Design review of a minibinder for CheW

The target is the bacterial purine-binding chemotaxis protein CheW.

Target sequence: MSITAFKARSAVGKGNRDLLFVSFKLGEDDYGVEVADVHGIYHGLPIIPNPDAPSFIEGDVQLAGRRIPVVNLRRFAGMADPAKESGTRWILMVNNSSGPVGLEVDRVIEVLRLTPQNLQDPDEHRKSPVHDYVVAVASHNGQSMFLPDISRLVNDAIP

Starting binder sequence: SELIEKAMEVIKEKYEEEIKEIKDPEEFKKELEKLKNEFFKRLEKNGIDLSEYSEEQLKDALLLMKFVLYKKFFEQQQ

Computed backbone of the complex, before any changes:
């Protein structure tokens, strides 16, 4: 998705909709995912390890009779992943064509309303660990926030 | 937890009684701000002792409220 796609989405609804993002922390940086792509937000949800999965798959959660895979986003991004207590993790549940997928992140921060004027193209000189997925950068209250193409990221993590 | 269960009850009640029929985004924003200012008072009215919870737990409940109501409003705009 691009800044142009975000601007088109903002213009589709009656009265020009705000762009809505869930912001989250990963390492030193803030990230955003559109609310429309987020199925749920969980904190402290137990993850059942899956030793047969790639190292960036933390395991599975059981919700509403479904077994949902969880991507450890730090490991997927090639970042250091300090040991953490079980059940203390933040999970963003995002939609995917094959069913929901959990993204384990450091912390969910806030729900933000942004306008297209808050969005800029990514700066080639300031790269996130998932730079290849970043399609825009938002500014809000003096903070920069990377906006990754979540669909592409999830499809690459859960082929 | 009991905090999250009661938060969801407050959120459901606000949505069903006051937000469900709203089509105007500005009216929605106004109602959301009203709930943000009343949220913890409504939790207390429904039996939550706020002193039993950390500041972070209370912030998490507020985050949940904002997410759920924005999600519901966005979905009815589709």
């Amino acid at each position: 998705m691009s800044i142009t796609a975000f601007k088109a989405r903002s213009a589709v609804g009656k009265g020009n909709r705000d762009l809505l993002f869930v912001s989250f922390k990963l390492g030193e940086d803030d990230y955003g995912v559109e609310v429309a792509d987020v199925h749920g937000i969980y904190h402290g949800l137990p993850i059942i390890p899956n030793p047969d999965a790639p190292s960036f798959i933390e395991g599975d959660v059981q919700l509403a009779g479904r077994r949902i895979p969880v991507v450890n986003l730090r490991r997927f991004a090639g970042m250091a992943d300090p040991a953490k207590e079980s059940g203390t993790r933040w999970i963003l549940m995002v939609n995917n064509s094959s069913g929901p997928v959990g993204l384990e992140v450091d912390r969910v921060i806030e729900v933000l309303r942004l306008t297209p004027q808050n969005l800029q193209d990514p700066d080639e000189h300031r790269k996130s660990p998932v730079h290849d997925y970043v399609v825009a950068v938002a500014s809000h209250n003096g903070q920069s926030m990377f906006l990754p193409d979540i669909s592409r990221l999830v499809n690459d993590a859960i082929p | 937890s009991e905090l999250i269960e009661k938060a969801m009850e407050v959120i459901k009640e606000k949505y069903e009684e006051e937000i469900k029929e709203i089509k105007d985004p500005e009216e929605f924003k106004k109602e959301l701000e009203k709930l943000k200012n009343e949220f913890f008072k409504r939790l207390e009215k429904n039996g939550i002792d706020l002193s039993e919870y950390s500041e972070e737990q209370l912030k998490d409940a507020l985050l949940l409220m904002k997410f759920v109501l924005y999600k519901k409003f966005f979905e009815q705009q589709q």

All structures and binding effects described here are computed, and however reasonable they look, none has been measured.

Variant 1. Mutating Lys71 to Tyr, in the binder's third helix, ranks worse than the starting sequence. The mutation trades a flexible cation for an aromatic ring, but neither design settles reliably on the target, so no contacts explain the difference. The starting sequence remains the parent sequence.

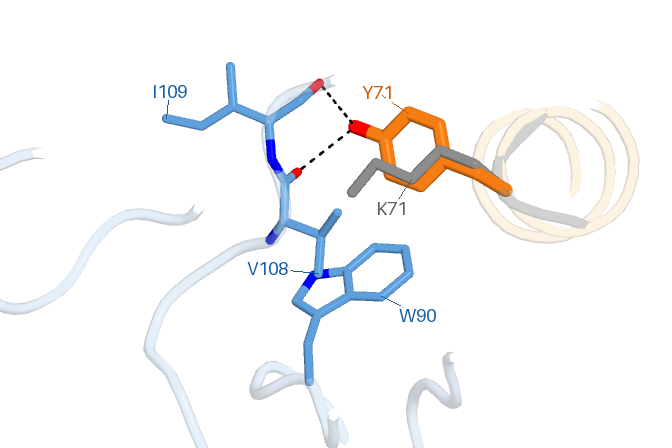
Lys71 to Tyr near target Trp90, Val108 and Ile109, with the old binder superposed on the new pose, the old side chain gray, the new one orange and target residues blue. Each close-up shows one of several predicted models, with close polar atoms joined by dashes; the discussion ignores those that don't recur across predictions.

Variant 2. With Lys71 to Arg, computed binding goes down. Arginine keeps the positive charge in a broader, flatter group, so charge alone seems not to be what matters here. There is again no dependable pose to interpret, and Lys71 stays.

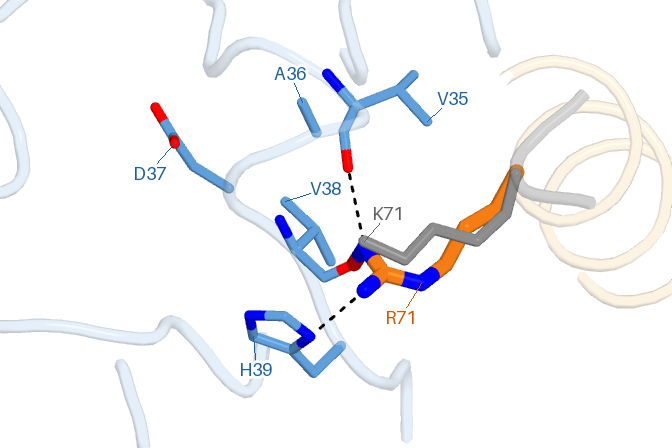
Lys71 to Arg beside target residues Val35 through His39.

Variant 3. Phe74 to Asp, near the end of the third helix, ranks far better. The binder now has a well-defined pose, in which Asp74 rests against target Leu20. That contact hardly explains so large a gain, though a small acid may suit this spot near target Arg17 better than a bulky ring does. This variant becomes the parent sequence.

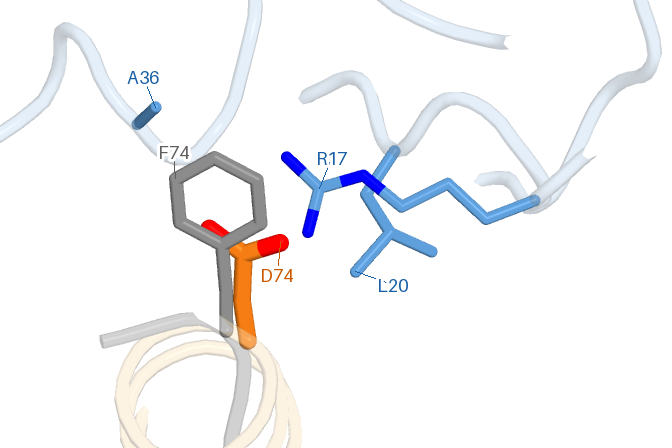
Phe74 to Asp with target Arg17, Leu20 and Ala36.

Variant 4. Pro25 to Arg in the second helix, with Tyr70 to Phe and Lys71 to Phe in the third, sends computed binding sharply down. The pose becomes uncertain. In the parent sequence, Pro25 grazes target Arg113, Tyr70 lies on target Leu20 and Val111, and Lys71 hydrogen-bonds to the target backbone at Val35, Ala36 and Val38. Phenylalanine cannot make those bonds, and Arg25 may repel the target's arginine, but the effects cannot be separated.

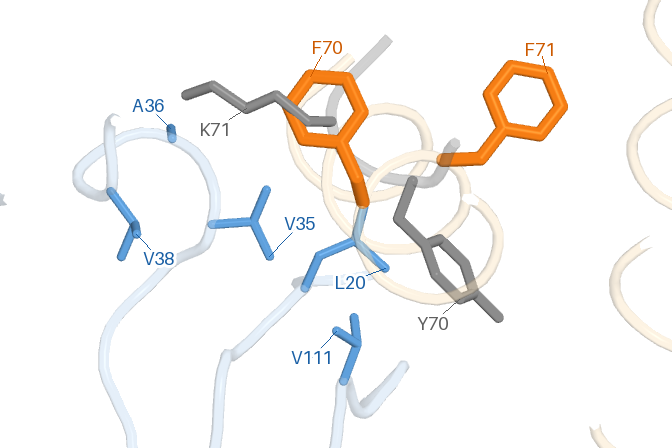
Lys71 to Phe and Tyr70 to Phe, overlaid on the earlier design's pose, with target Leu20, Val35, Ala36, Val38 and Val111.

Variant 5. Leu63 to Val, midway along the third helix, is expected to hurt. The leucine packs against target Ile41, Trp90, Val108 and Glu110, whereas valine reaches only Glu110. Binder Asp60 swaps its hydrogen bond to target His43 for a salt bridge with target Arg107, and binder Glu26 loses its salt bridge to target Arg113. Valine is probably too short to fill this largely hydrophobic patch, so Leu63 is kept.

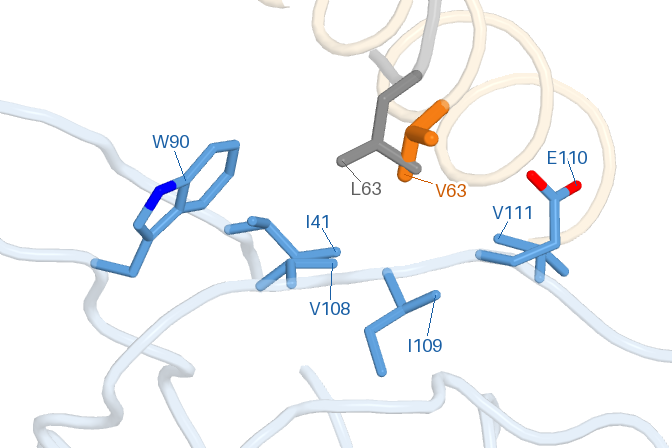
Leu63 to Val with target Ile41, Trp90 and Val108 through Val111.

Variant 6. Glu21 to Gln, in a binder loop, leaves the ranking essentially unchanged. Neither side chain makes lasting contact with the target, which fits the indifference to losing this charge. The parent sequence stands.

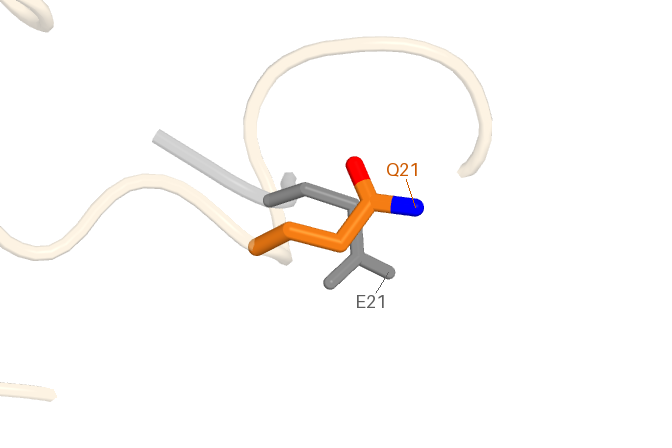
Glu21 to Gln, with no target residue near enough to draw.

Variant 7. The combination of Pro25 to Tyr, Phe67 to Ile and Lys71 to Phe ranks far worse. No trustworthy pose remains. Phe67, in the third helix, covers target Val22, Val38, Gly40 and Ile41 in the parent sequence, and a branched isoleucine may fit that surface differently. As in variant 4, Pro25 is replaced and Lys71 loses its ability to bond to the target backbone, so no one mutation can be blamed.

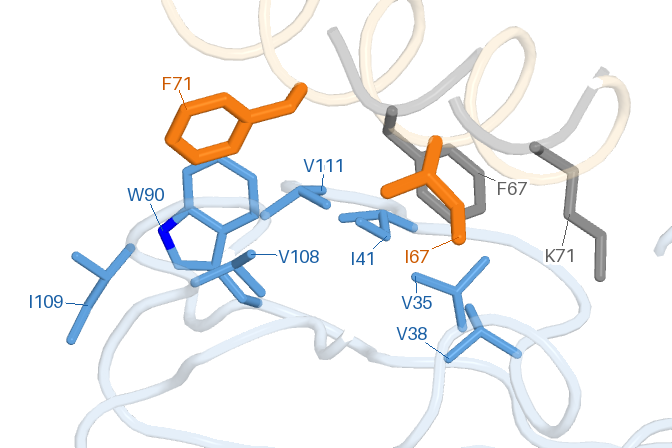
Phe67 to Ile and Lys71 to Phe with target Val35, Val38, Ile41, Trp90 and Val111.

Variant 8. Computed binding goes down with Glu26 to Ser in the second helix, Leu63 to Lys and Phe67 to Ile. The binder adopts another pose. Ser26 makes no lasting contact, where the glutamate pairs with target Arg113. Ile67 packs against target Val22, Val35, Ile41 and Val111, while Lys63 leaves the leucine's patch and bonds to the target backbone at Ala36 and Val38. That is the site binder Lys71 occupies in the parent sequence, suggesting that it attracts an amino group.

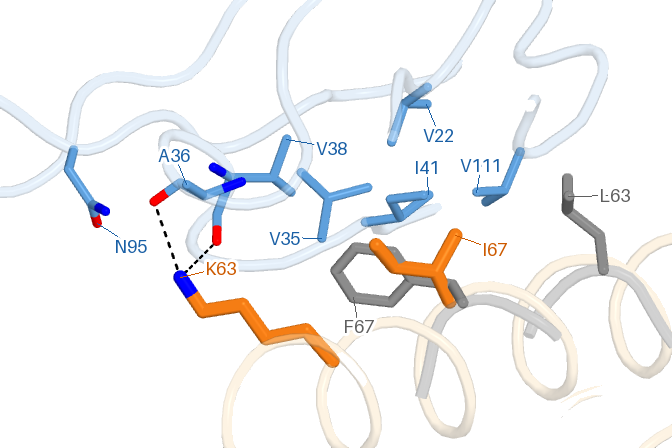
Phe67 to Ile and Leu63 to Lys with target Val22, Val35, Ala36, Val38, Ile41 and Val111.

Variant 9. Leu35 to Ile in the second helix, together with Asp60 to Glu and Leu63 to Gly in the third, is expected to hurt badly. The binder no longer docks convincingly. Its Leu35 has no steady target contact to lose, but Asp60 bonds to target His43 and leans on target Trp90. Glycine removes the whole Leu63 side chain and tends to weaken helices, making it a plausible but unproven cause.

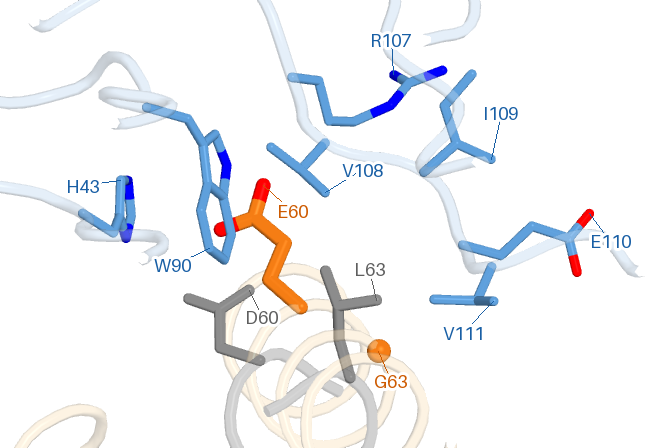
Asp60 to Glu and Leu63 to Gly with target His43, Trp90 and Arg107 through Val111.

Variant 10. A variant carrying Leu63 to Glu, Tyr70 to Gln and, at the binder's C-terminus, Gln78 to His ranks far worse. Its placement on the target is unresolved. Gln78 only brushes target Arg17 and Ala36, whereas Leu63 and Tyr70 cover hydrophobic surface that polar replacements probably suit poorly. Glu63 would also put an acid beside target Glu110. None of the three is retained.

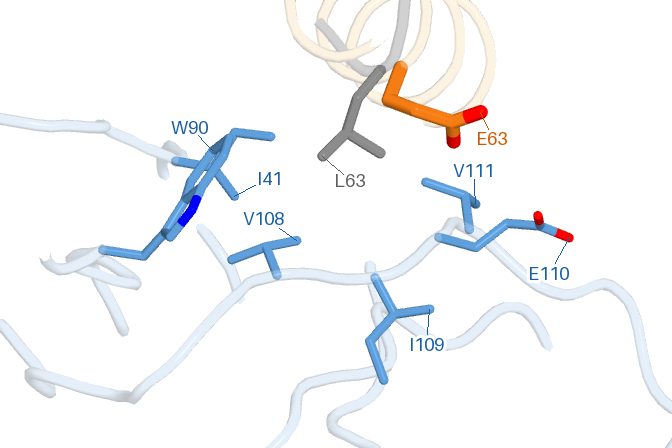
Leu63 to Glu, overlaid on the earlier design's pose, with target Ile41, Trp90 and Val108 through Val111.

Variant 11. Asp60 to Ala raises computed binding substantially. The hydrogen bond to target His43 disappears, and the alanine nestles against target Tyr42, His43 and Trp90. Binder Ile4 now reaches target Tyr42, and binder Glu56 and Lys59 meet target Trp90. A small, helix-favoring side chain probably lets these surfaces close up without burying a charge. The gain comes despite binder Glu26, Phe67 and Lys71 losing, respectively, the salt bridge to target Arg113, contact with target Val22 and the backbone bond to target Val35. This is the new parent sequence.

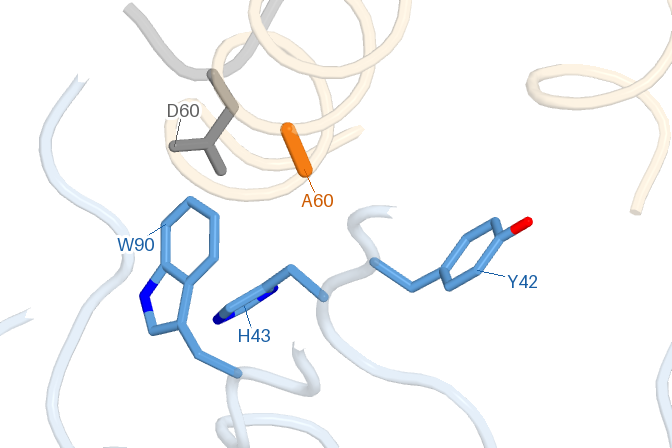
Asp60 to Ala with target Tyr42, His43 and Trp90.

Variant 12. Glu18 to Lys in the first helix, Glu21 to Gln and Phe67 to Leu together rank better. Neither position 18 nor 21 holds a target contact before or after. Leu67 keeps the phenylalanine's contacts with target Val35, Val38, Gly40 and Ile41, giving up His39. Binder Leu64 now meets target Gly40, and binder Glu26 regains its salt bridge to target Arg113. The smaller leucine may let the helix seat more closely, although no variant tests it alone. All three mutations enter the parent sequence.

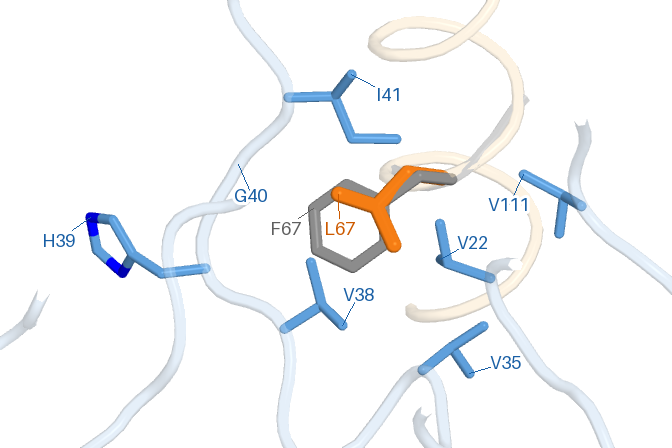
Phe67 to Leu with target Val22, Val35, Val38 through Ile41, and Val111.

Variant 13. Glu56 to Gln, early in the third helix, is expected to hurt. The glutamate lies against target His43 and Trp90, but the glutamine ends up at target Ala36 in a different pose. Since the side chains are nearly the same size, the charge may help orient the binder, though no salt bridge accounts for this. Glu56 stays.

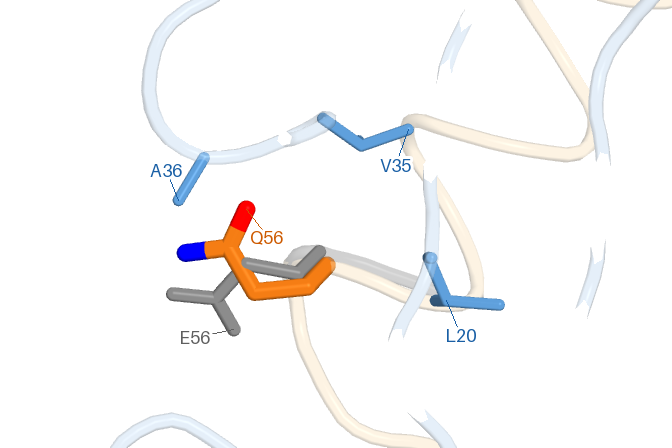
Glu56 to Gln, with the old binder superposed on the new pose, near target Leu20, Val35 and Ala36.

Variant 14. For Leu63 to Phe, computed binding goes down steeply. The ring touches target Ile41, Trp90, Val108 and Glu110 just as leucine does, and adds Ile109, so the contacts alone do not explain the loss. Taken with the valine result, it suggests a site with a narrow tolerance for size and shape. Leucine is retained.

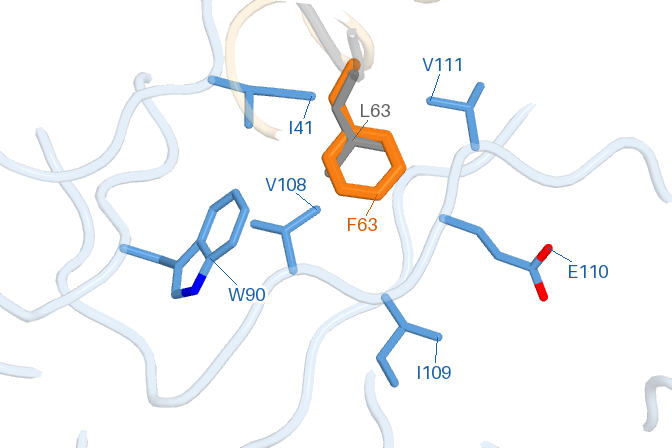
Leu63 to Phe with target Ile41, Trp90 and Val108 through Val111.

Variant 15. Three mutations in the third helix, Glu56 to Val, Leu64 to Ala and Tyr70 to Arg, rank far worse. The binder moves to another pose, with Val56 merely skimming target Val135 instead of lying on target His43 and Trp90. Ala64 and Arg70 hold no steady contacts, so the packing against target Gly40, Leu20 and Val111 at these positions is gone. The change of pose echoes variant 13, but all three mutations may contribute.

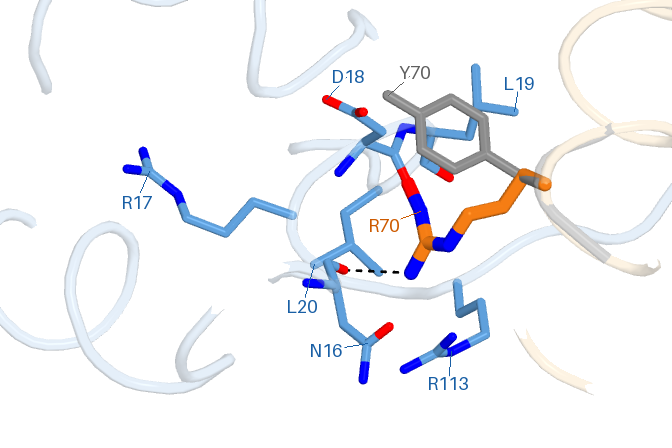
Tyr70 to Arg, with the old binder superposed on the new pose, near target Asn16 through Leu20 and Arg113.

Variant 16. Lys59 to Arg, in the third helix, makes no appreciable difference to computed binding. The lysine packs against target Trp90, close to the like charge of target Arg107. Arginine keeps the Trp90 contact and adds a hydrogen bond to the backbone of target Ile109 and a salt bridge to target Glu110, while binder Leu64 loses target Gly40. The new polar bonds may simply repay the cost of displacing water. Lys59 is kept.

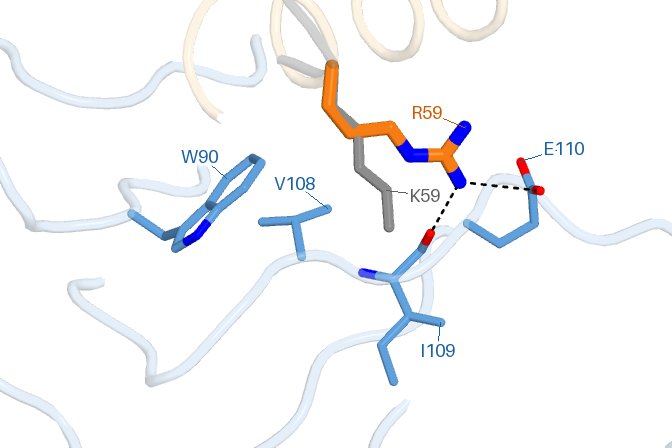
Lys59 to Arg with target Trp90, Val108, Ile109 and Glu110.

The best design is variant 12, which ranks far better than the start and has a confidently predicted interface. It carries Glu18 to Lys, Glu21 to Gln, Asp60 to Ala, Phe67 to Leu and Phe74 to Asp.

Final binder sequence: SELIEKAMEVIKEKYEEKIKQIKDPEEFKKELEKLKNEFFKRLEKNGIDLSEYSEEQLKAALLLMKLVLYKKFDEQQQ

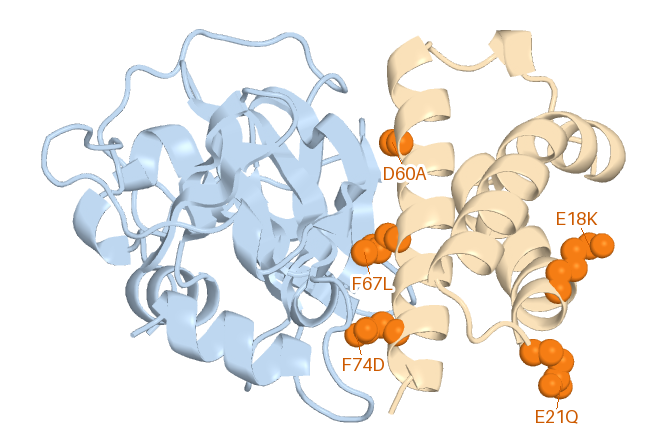
The final complex, with the target pale blue, the binder pale orange and side chains that differ from the start as orange spheres.

The predictions favor a binder that lays its third helix across CheW's strands with closely fitted side chains. Position 60 does best small and uncharged, as alanine against target Tyr42, His43 and Trp90. Position 63 prefers leucine against target Ile41, Trp90 and Val108. Leu67 covers target Val35, Val38, Gly40 and Ile41, and Tyr70 covers target Leu20 and Val111, although neither position is varied alone.

Around this core, the predictions favor glutamate at binder position 56, lysine at 71, where it bonds to the backbone of target Val38, and aspartate at 74, which in the final model forms a salt bridge with target Arg17. Binder Glu26 pairs with target Arg113, though variant 11 improves without that bridge. Position 59 accepts lysine or arginine, and position 21 glutamate or glutamine.

The predictions argue against a shorter or bulkier side chain at 63, aspartate at 60, phenylalanine at 74, and replacing Glu56 or Lys71. Polar residues at 63 and 70 also fare poorly, though only in combination with other mutations. Extra contacts do not by themselves improve computed binding, and fit appears to matter more.